# A helical minibinder against a Woesearchaeota cold-shock domain protein

The starting design was a 92-residue minibinder that laid its second and third helices across the β-sheet of its target, a cold-shock domain (CSD) protein from Candidatus Woesearchaeota. All structures and outcomes here were computed, and none was tested experimentally.

Target sequence: MKGTVKFFNTGKGFGFIAGEDGKEYFVHLTAIADGSRLRENDAVTFDVEQGDRGPKAVNVKLDKGTEEESPAEEATEAPAEEAPAEEAPQEEQAETQEN

Starting design: SPEAIAERELRKIVKEGIKKLDRVAKEHGISKKLARKVRRDMRESREDFMNFFRKLAKEKPGKDKEILKMIKGWQRELFDIWIEEAVKEAQQ

Binder Phe49, Phe52, Trp74 and Leu78 covered an aromatic patch formed by target Phe14, Phe16 and Phe26. Around it, binder Glu44, Glu59, Glu77 and Asp80 formed salt bridges with target Lys12, Lys6, Lys56 and Arg53, respectively. Each round mutated the working design, meaning the best so far, and was compared with it.

## Round 1: p.Trp74Glu

Binder Trp74, in helix 3, lay against target Phe16, Glu24, Tyr25 and Phe26 and hydrogen-bonded to the backbone of target Pro55. With p.Trp74Glu, the modelled complex seemed far more loosely bound, and the mutation was discarded. Glu74 reached only target Phe16 and Phe26, and binder Glu77 came away from Phe26. Burying a charge against aromatic rings was probably costly.

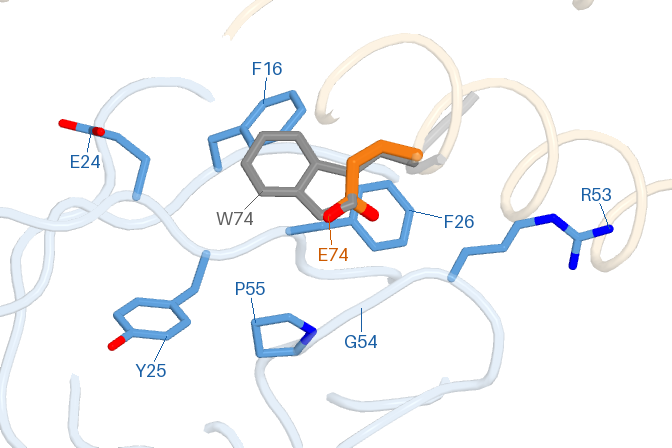
The p.Trp74Glu site, with the old side chain gray, the new one orange, and target residues including Phe16, Phe26 and Pro55 blue. These views use one predicted model apiece and draw its polar contacts as dashes; a bond that most other predictions lack is treated as absent in the text.

## Round 2: p.Phe49Ile and p.Glu77Met

Binder Phe49 (helix 2) rested on target Phe14 and Phe16, while Glu77 (helix 3) met target Phe26 and Arg53 and paired with Lys56. The variant was predicted to bind worse and was dropped. Ile49 only grazed the two rings, and Met77 kept its neighbors but lacked the salt bridge. Binder Lys55 and Glu59 also lost their contacts with target Lys6. Thinner aromatic packing or lost charge pairing could have been responsible.

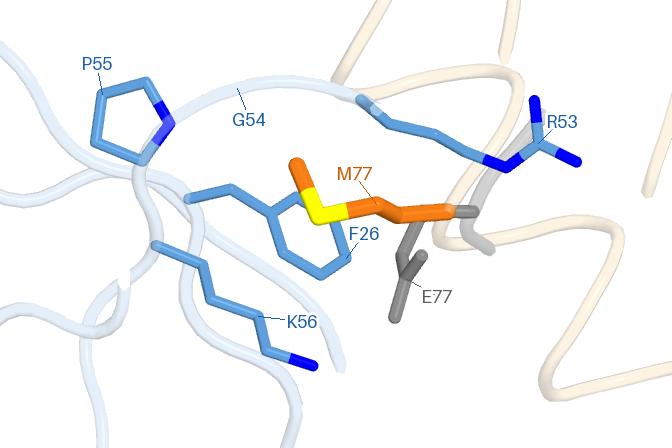
p.Glu77Met beside target Phe26, Arg53 and Lys56.

## Round 3: p.Ala4Met and p.Glu85Leu

Binder Ala4 (helix 1) had no stable target contact, and Glu85 (helix 3) brushed target His28 and Thr30. In the prediction, these mutations rendered the binder stickier toward the target, and both entered the working design. Met4 remained off the interface and Leu85 only skimmed target His28, so the contacts did not explain the gain.

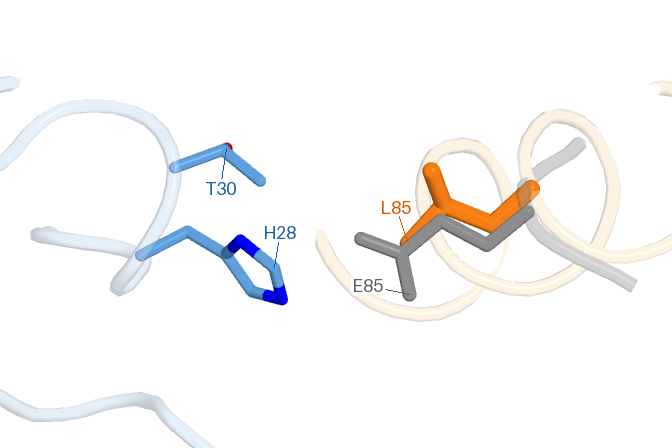
p.Glu85Leu near target His28 and Thr30.

## Round 4: p.Asp41Gly, p.Ser45Gln, p.Leu78Ala and p.Leu85Phe

In binder helix 2, Asp41 grazed target Lys12 and Ser45 sat against target Phe14. In helix 3, Leu78 covered target Phe14 and Phe26, and Leu85 brushed target His28. The set was flagged for a large predicted affinity loss and rejected. No reliable binding pose emerged, leaving the new contacts unknown. Crowding at position 45, a cavity at 78 or a helix loosened by glycine may have contributed.

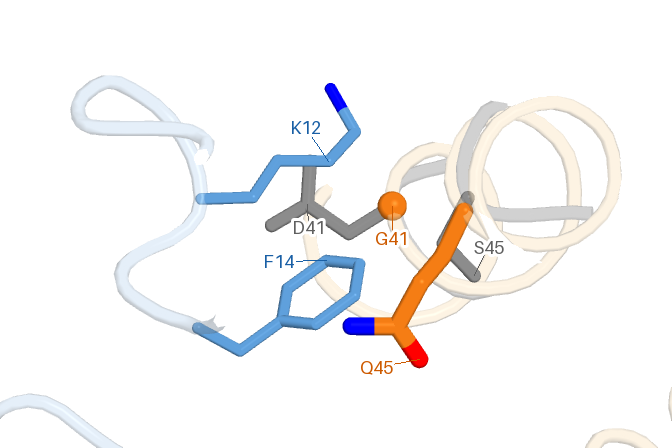
p.Ser45Gln and p.Asp41Gly near target Lys12 and Phe14, with the variant superimposed on the earlier pose.

## Round 5: p.Ser45Ala and p.Trp82Met

Binder Ser45 touched target Phe14, and Trp82 (helix 3) leaned on target Lys12. With both mutations, the modelled complex seemed about as tightly bound, and neither was kept. Ala45 still met target Phe14, suggesting that the serine hydroxyl was dispensable. Met82 lost touch with target Lys12, but binder Asp41 settled against that lysine, perhaps compensating.

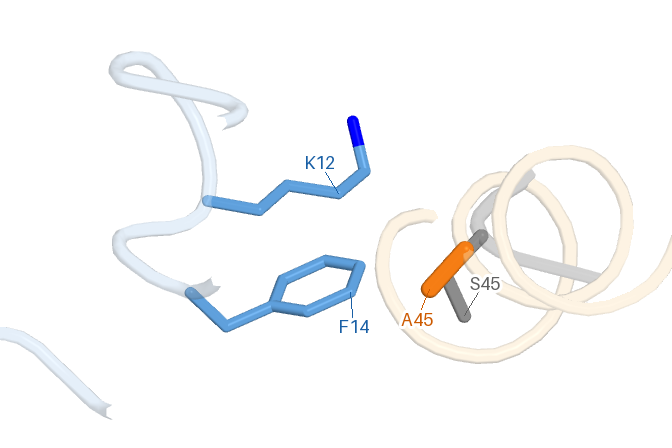
p.Ser45Ala near target Lys12 and Phe14, with the old binder superimposed on the new pose.

## Round 6: p.Lys15Arg

Binder Lys15, in helix 1, made no lasting contact with the target. The p.Lys15Arg variant showed no real gain or loss in predicted binding and was set aside. Arg15 also stayed clear of the target, so exchanging one positive side chain for another probably changed little.

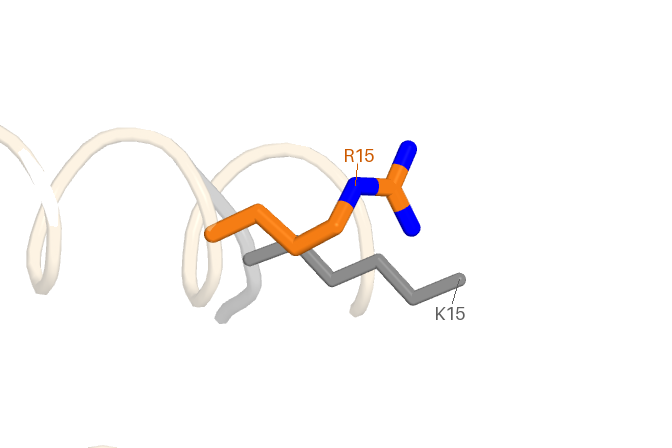
p.Lys15Arg, with no target residue near enough to show.

## Round 7: p.Lys33Arg, p.Lys60Arg, p.Leu78Pro and p.Trp82Phe

Binder Lys33 (helix 2) was off the interface, and Lys60, in a loop, paired with target Glu24. Binder Leu78 covered target Phe14 and Phe26, and Trp82 met target Lys12. Together, the mutations rendered the modelled binder far less sticky, and all were discarded.

Arg33 made no stable contact, while Arg60 kept the salt bridge and added a hydrogen bond to the backbone of target Gly22. Pro78 lost target Phe14, and Phe82 scarcely reached target Lys12. Proline, which disrupts helices, was the likeliest cause, although it was not tested alone.

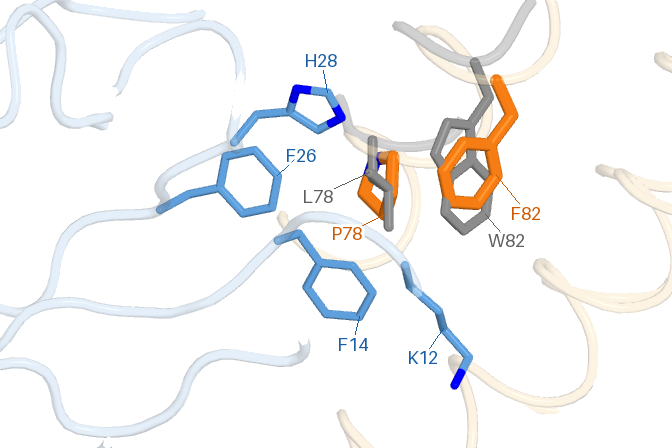
p.Leu78Pro and p.Trp82Phe beside target Lys12, Phe14, Phe26 and His28.

## Round 8: p.Asp41Glu and p.Glu77Arg

Binder Asp41 lightly touched target Lys12, while Glu77 lay against target Phe26 and Arg53 and paired with Lys56. The mutations were flagged for a predicted affinity loss and dropped. Glu41 gained a salt bridge to target Lys12, and Arg77 hydrogen-bonded to the backbone of target Arg53 and Gly54. However, Arg77 put a positive charge beside target Lys56, and binder Trp74 lost its bond to target Pro55. Repulsion plausibly outweighed the new bonds.

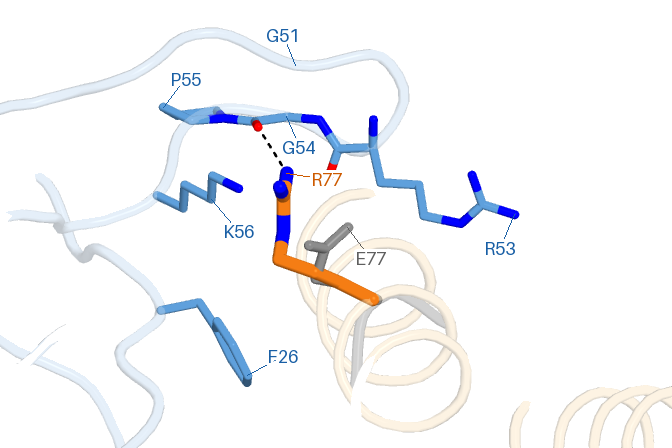
p.Glu77Arg among target Phe26, Arg53, Gly54 and Lys56.

## Round 9: p.Lys15Arg, p.Ser45Ala, p.Glu47Ile and p.Lys60Arg

Binder Lys15 (helix 1) and Glu47 (helix 2) were off the interface, Ser45 met target Phe14, and Lys60 paired with target Glu24. With these mutations, the modelled complex seemed more tightly bound, and all four joined the working design.

Arg15 and Ile47 made no lasting contacts, and Ala45 stayed on target Phe14. Arg60 held both target Glu24 and the Gly22 backbone, as Lys60 had in the starting design. That restored bond or alanine's preference for helices may have helped, but no single mutation could be credited.

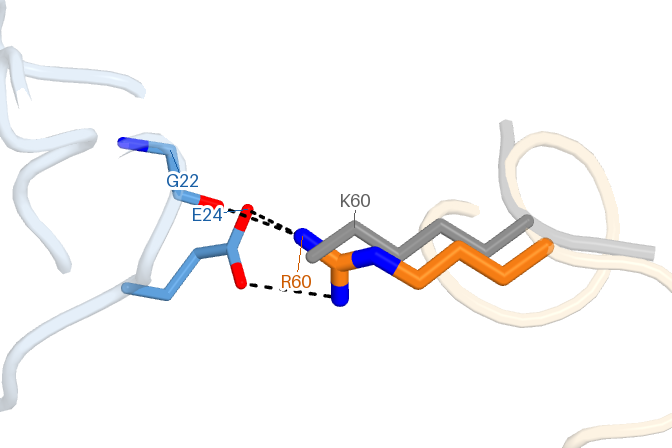
p.Lys60Arg beside target Gly22 and Glu24.

## Round 10: p.Trp74Ala

Binder Trp74 still spanned target Phe16, Glu24, Tyr25 and Phe26 and bonded to the backbone of target Pro55. The p.Trp74Ala variant was a keeper, predicted to bind better. Ala74 touched only target Phe16 and Phe26, but binder Met70 now reached target Phe16 and binder Glu77 pressed against target Lys56. A small, uncharged residue apparently let its neighbors fit more closely, without the charge that glutamate had brought here.

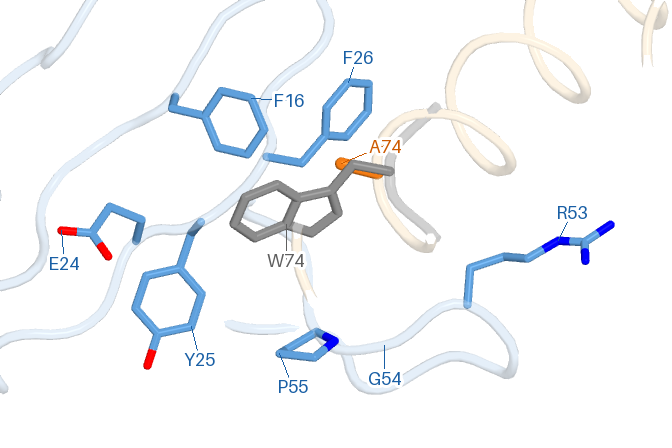
p.Trp74Ala facing target Phe16, Glu24, Tyr25, Phe26 and Pro55.

## Round 11: p.Lys20Glu, p.Lys55Arg, p.Lys69Glu and p.Arg76Glu

Binder Lys20 (helix 1) and Arg76 (helix 3) sat near the similarly charged target Arg53. Binder Lys55 (helix 2) touched target Lys6, and Lys69 (helix 3) was off the interface. The mutations left the modelled binder about as sticky as before and were not adopted.

Glu76 formed a salt bridge with target Arg53, while Arg55 paired with target Glu40 and bonded to the Lys6 backbone. Binder Glu20 and Glu69 had no stable contacts, and Arg60 lost its bond to target Gly22. The new charge pairs may have added little because water competes for them.

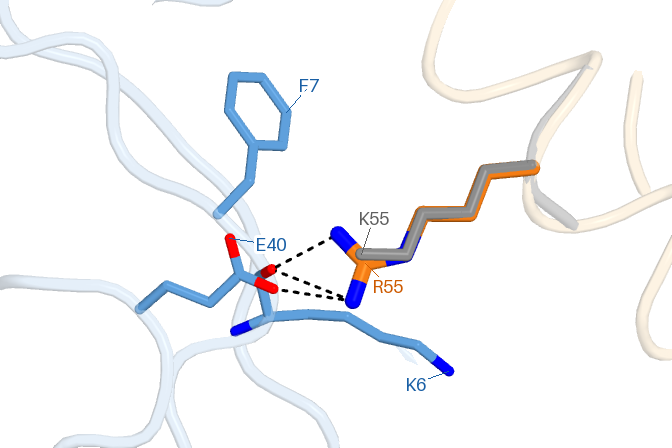
p.Lys55Arg near target Lys6, Phe7 and Glu40, with the old binder superimposed on the new pose.

## Round 12: p.Arg43Ile

Binder Arg43, in helix 2, had no consistent target contact. The mutation was flagged as making little difference to predicted affinity and was left out. Ile43 did not engage the target either, so its hydrophobic surface presumably went unused.

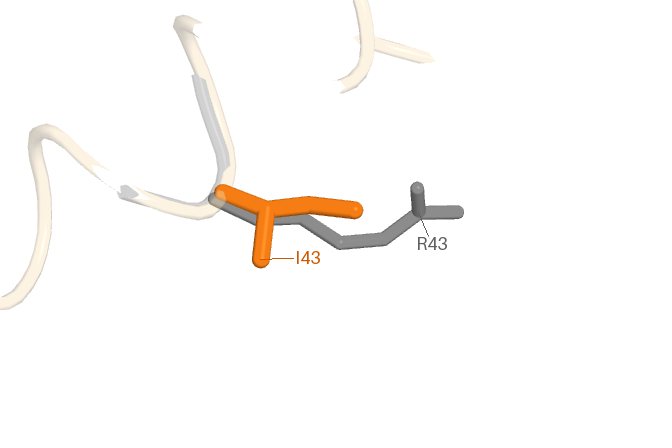
p.Arg43Ile, with no target residue near enough to show.

## Round 13: p.Ala74Ser

Binder Ala74 rested on target Phe16 and Phe26. With p.Ala74Ser, the modelled complex seemed about as tightly bound, so alanine stayed. The pose shifted, but Ser74 touched the same rings, suggesting that the site tolerated some polarity in a small, uncharged side chain.

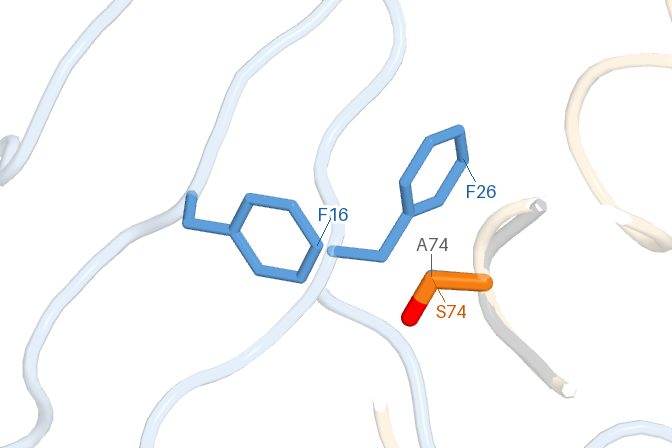
p.Ala74Ser against target Phe16 and Phe26, with the old binder superimposed on the new pose.

## Round 14: p.Ala45Asp and p.Leu78Val

Binder Ala45 met target Phe14, and Leu78 covered target Phe14 and Phe26. The variant was predicted to bind far worse and was dropped. Both new residues kept those contacts, and Asp45 added a salt bridge to target Lys12. However, binder Phe52, Glu77 and Ile81 lost their packing against target Glu24, Lys56 and Phe26, respectively. A charge beside an aromatic ring, or the shorter, β-branched valine in a helix, may have disturbed the wider fit.

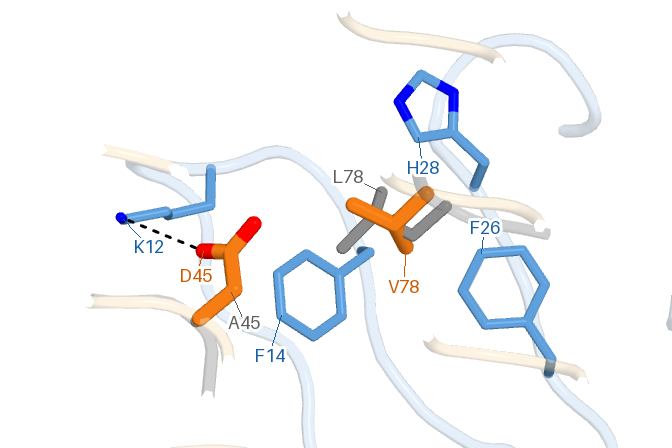
p.Leu78Val and p.Ala45Asp beside target Lys12, Phe14, Phe26 and His28.

## Round 15: p.Leu56Phe and p.Glu77Leu

Binder Leu56 (helix 2) touched target Glu24, while Glu77 nestled among target Phe26, Arg53 and Lys56, pairing with the lysine. In the prediction, the mutations rendered the binder far less sticky, and both were rejected. Leu77 kept its neighbors but could not form the salt bridge. Phe56 spread across target Lys6, Phe16 and Glu24, while binder Phe52 gave up target Lys6 and Glu24 and picked up Phe14. The missing charge, crowding by the new ring, or both could have caused the loss.

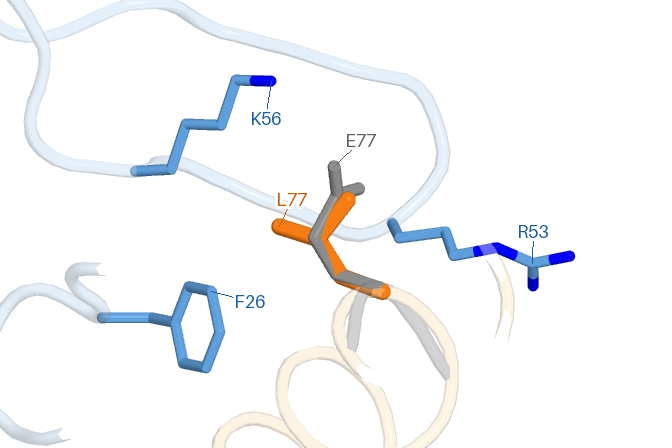
p.Glu77Leu among target Phe26, Arg53 and Lys56, with the old binder superimposed on the new pose.

## Round 16: p.Asp22Glu and p.Lys58Arg

Binder Asp22 (helix 1) and Lys58 (helix 2) lay outside the interface. The pair was flagged as roughly neutral for predicted affinity and was not kept. Both replacements preserved their charge and stayed off the target. Binder Arg60 lost its bond to target Gly22, suggesting that this bond mattered little.

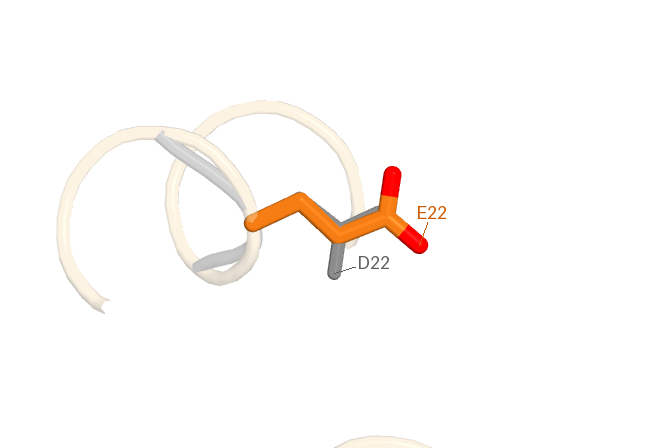
p.Asp22Glu, with the old binder superimposed on the new pose and no target residue near enough to show.

## The final design

The best design came from round 10 and was predicted to bind far better than the start, with a confidently modelled interface. It carried p.Ala4Met, p.Lys15Arg, p.Ser45Ala, p.Glu47Ile, p.Lys60Arg, p.Trp74Ala and p.Glu85Leu.

Final sequence: SPEMIAERELRKIVREGIKKLDRVAKEHGISKKLARKVRRDMREARIDFMNFFRKLAKERPGKDKEILKMIKGAQRELFDIWIELAVKEAQQ

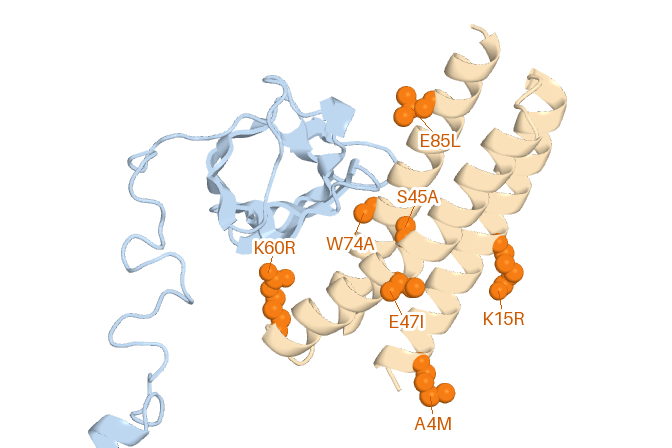
The final complex, with the target pale blue, the binder pale orange, and side chains that differ from the start as orange spheres.

## What this target wanted from a binder

The predictions favored hydrophobic cover over target Phe14, Phe16 and Phe26, supplied by binder Phe49, Phe52, Met70, Leu78 and Ile81. Between these, binder positions 45 and 74 suited small, uncharged residues, either alanine or serine. At the rim, the favored design matched binder Asp41 and Glu44 to target Lys12, Glu59 to target Lys6, Glu77 to target Lys56, Asp80 to target Arg53, and Arg60 to target Glu24.

The predictions argued against an acid at binder position 74 and, less certainly, an acidic or larger residue at 45. Every variant replacing binder Glu77 or Leu78 fared worse, although each carried other mutations too. Extra salt bridges at the rim brought no clear predicted gain, so the safer course was to preserve glutamate at 77, leucine at 78 and a close, uncharged fit over the target's aromatic patch.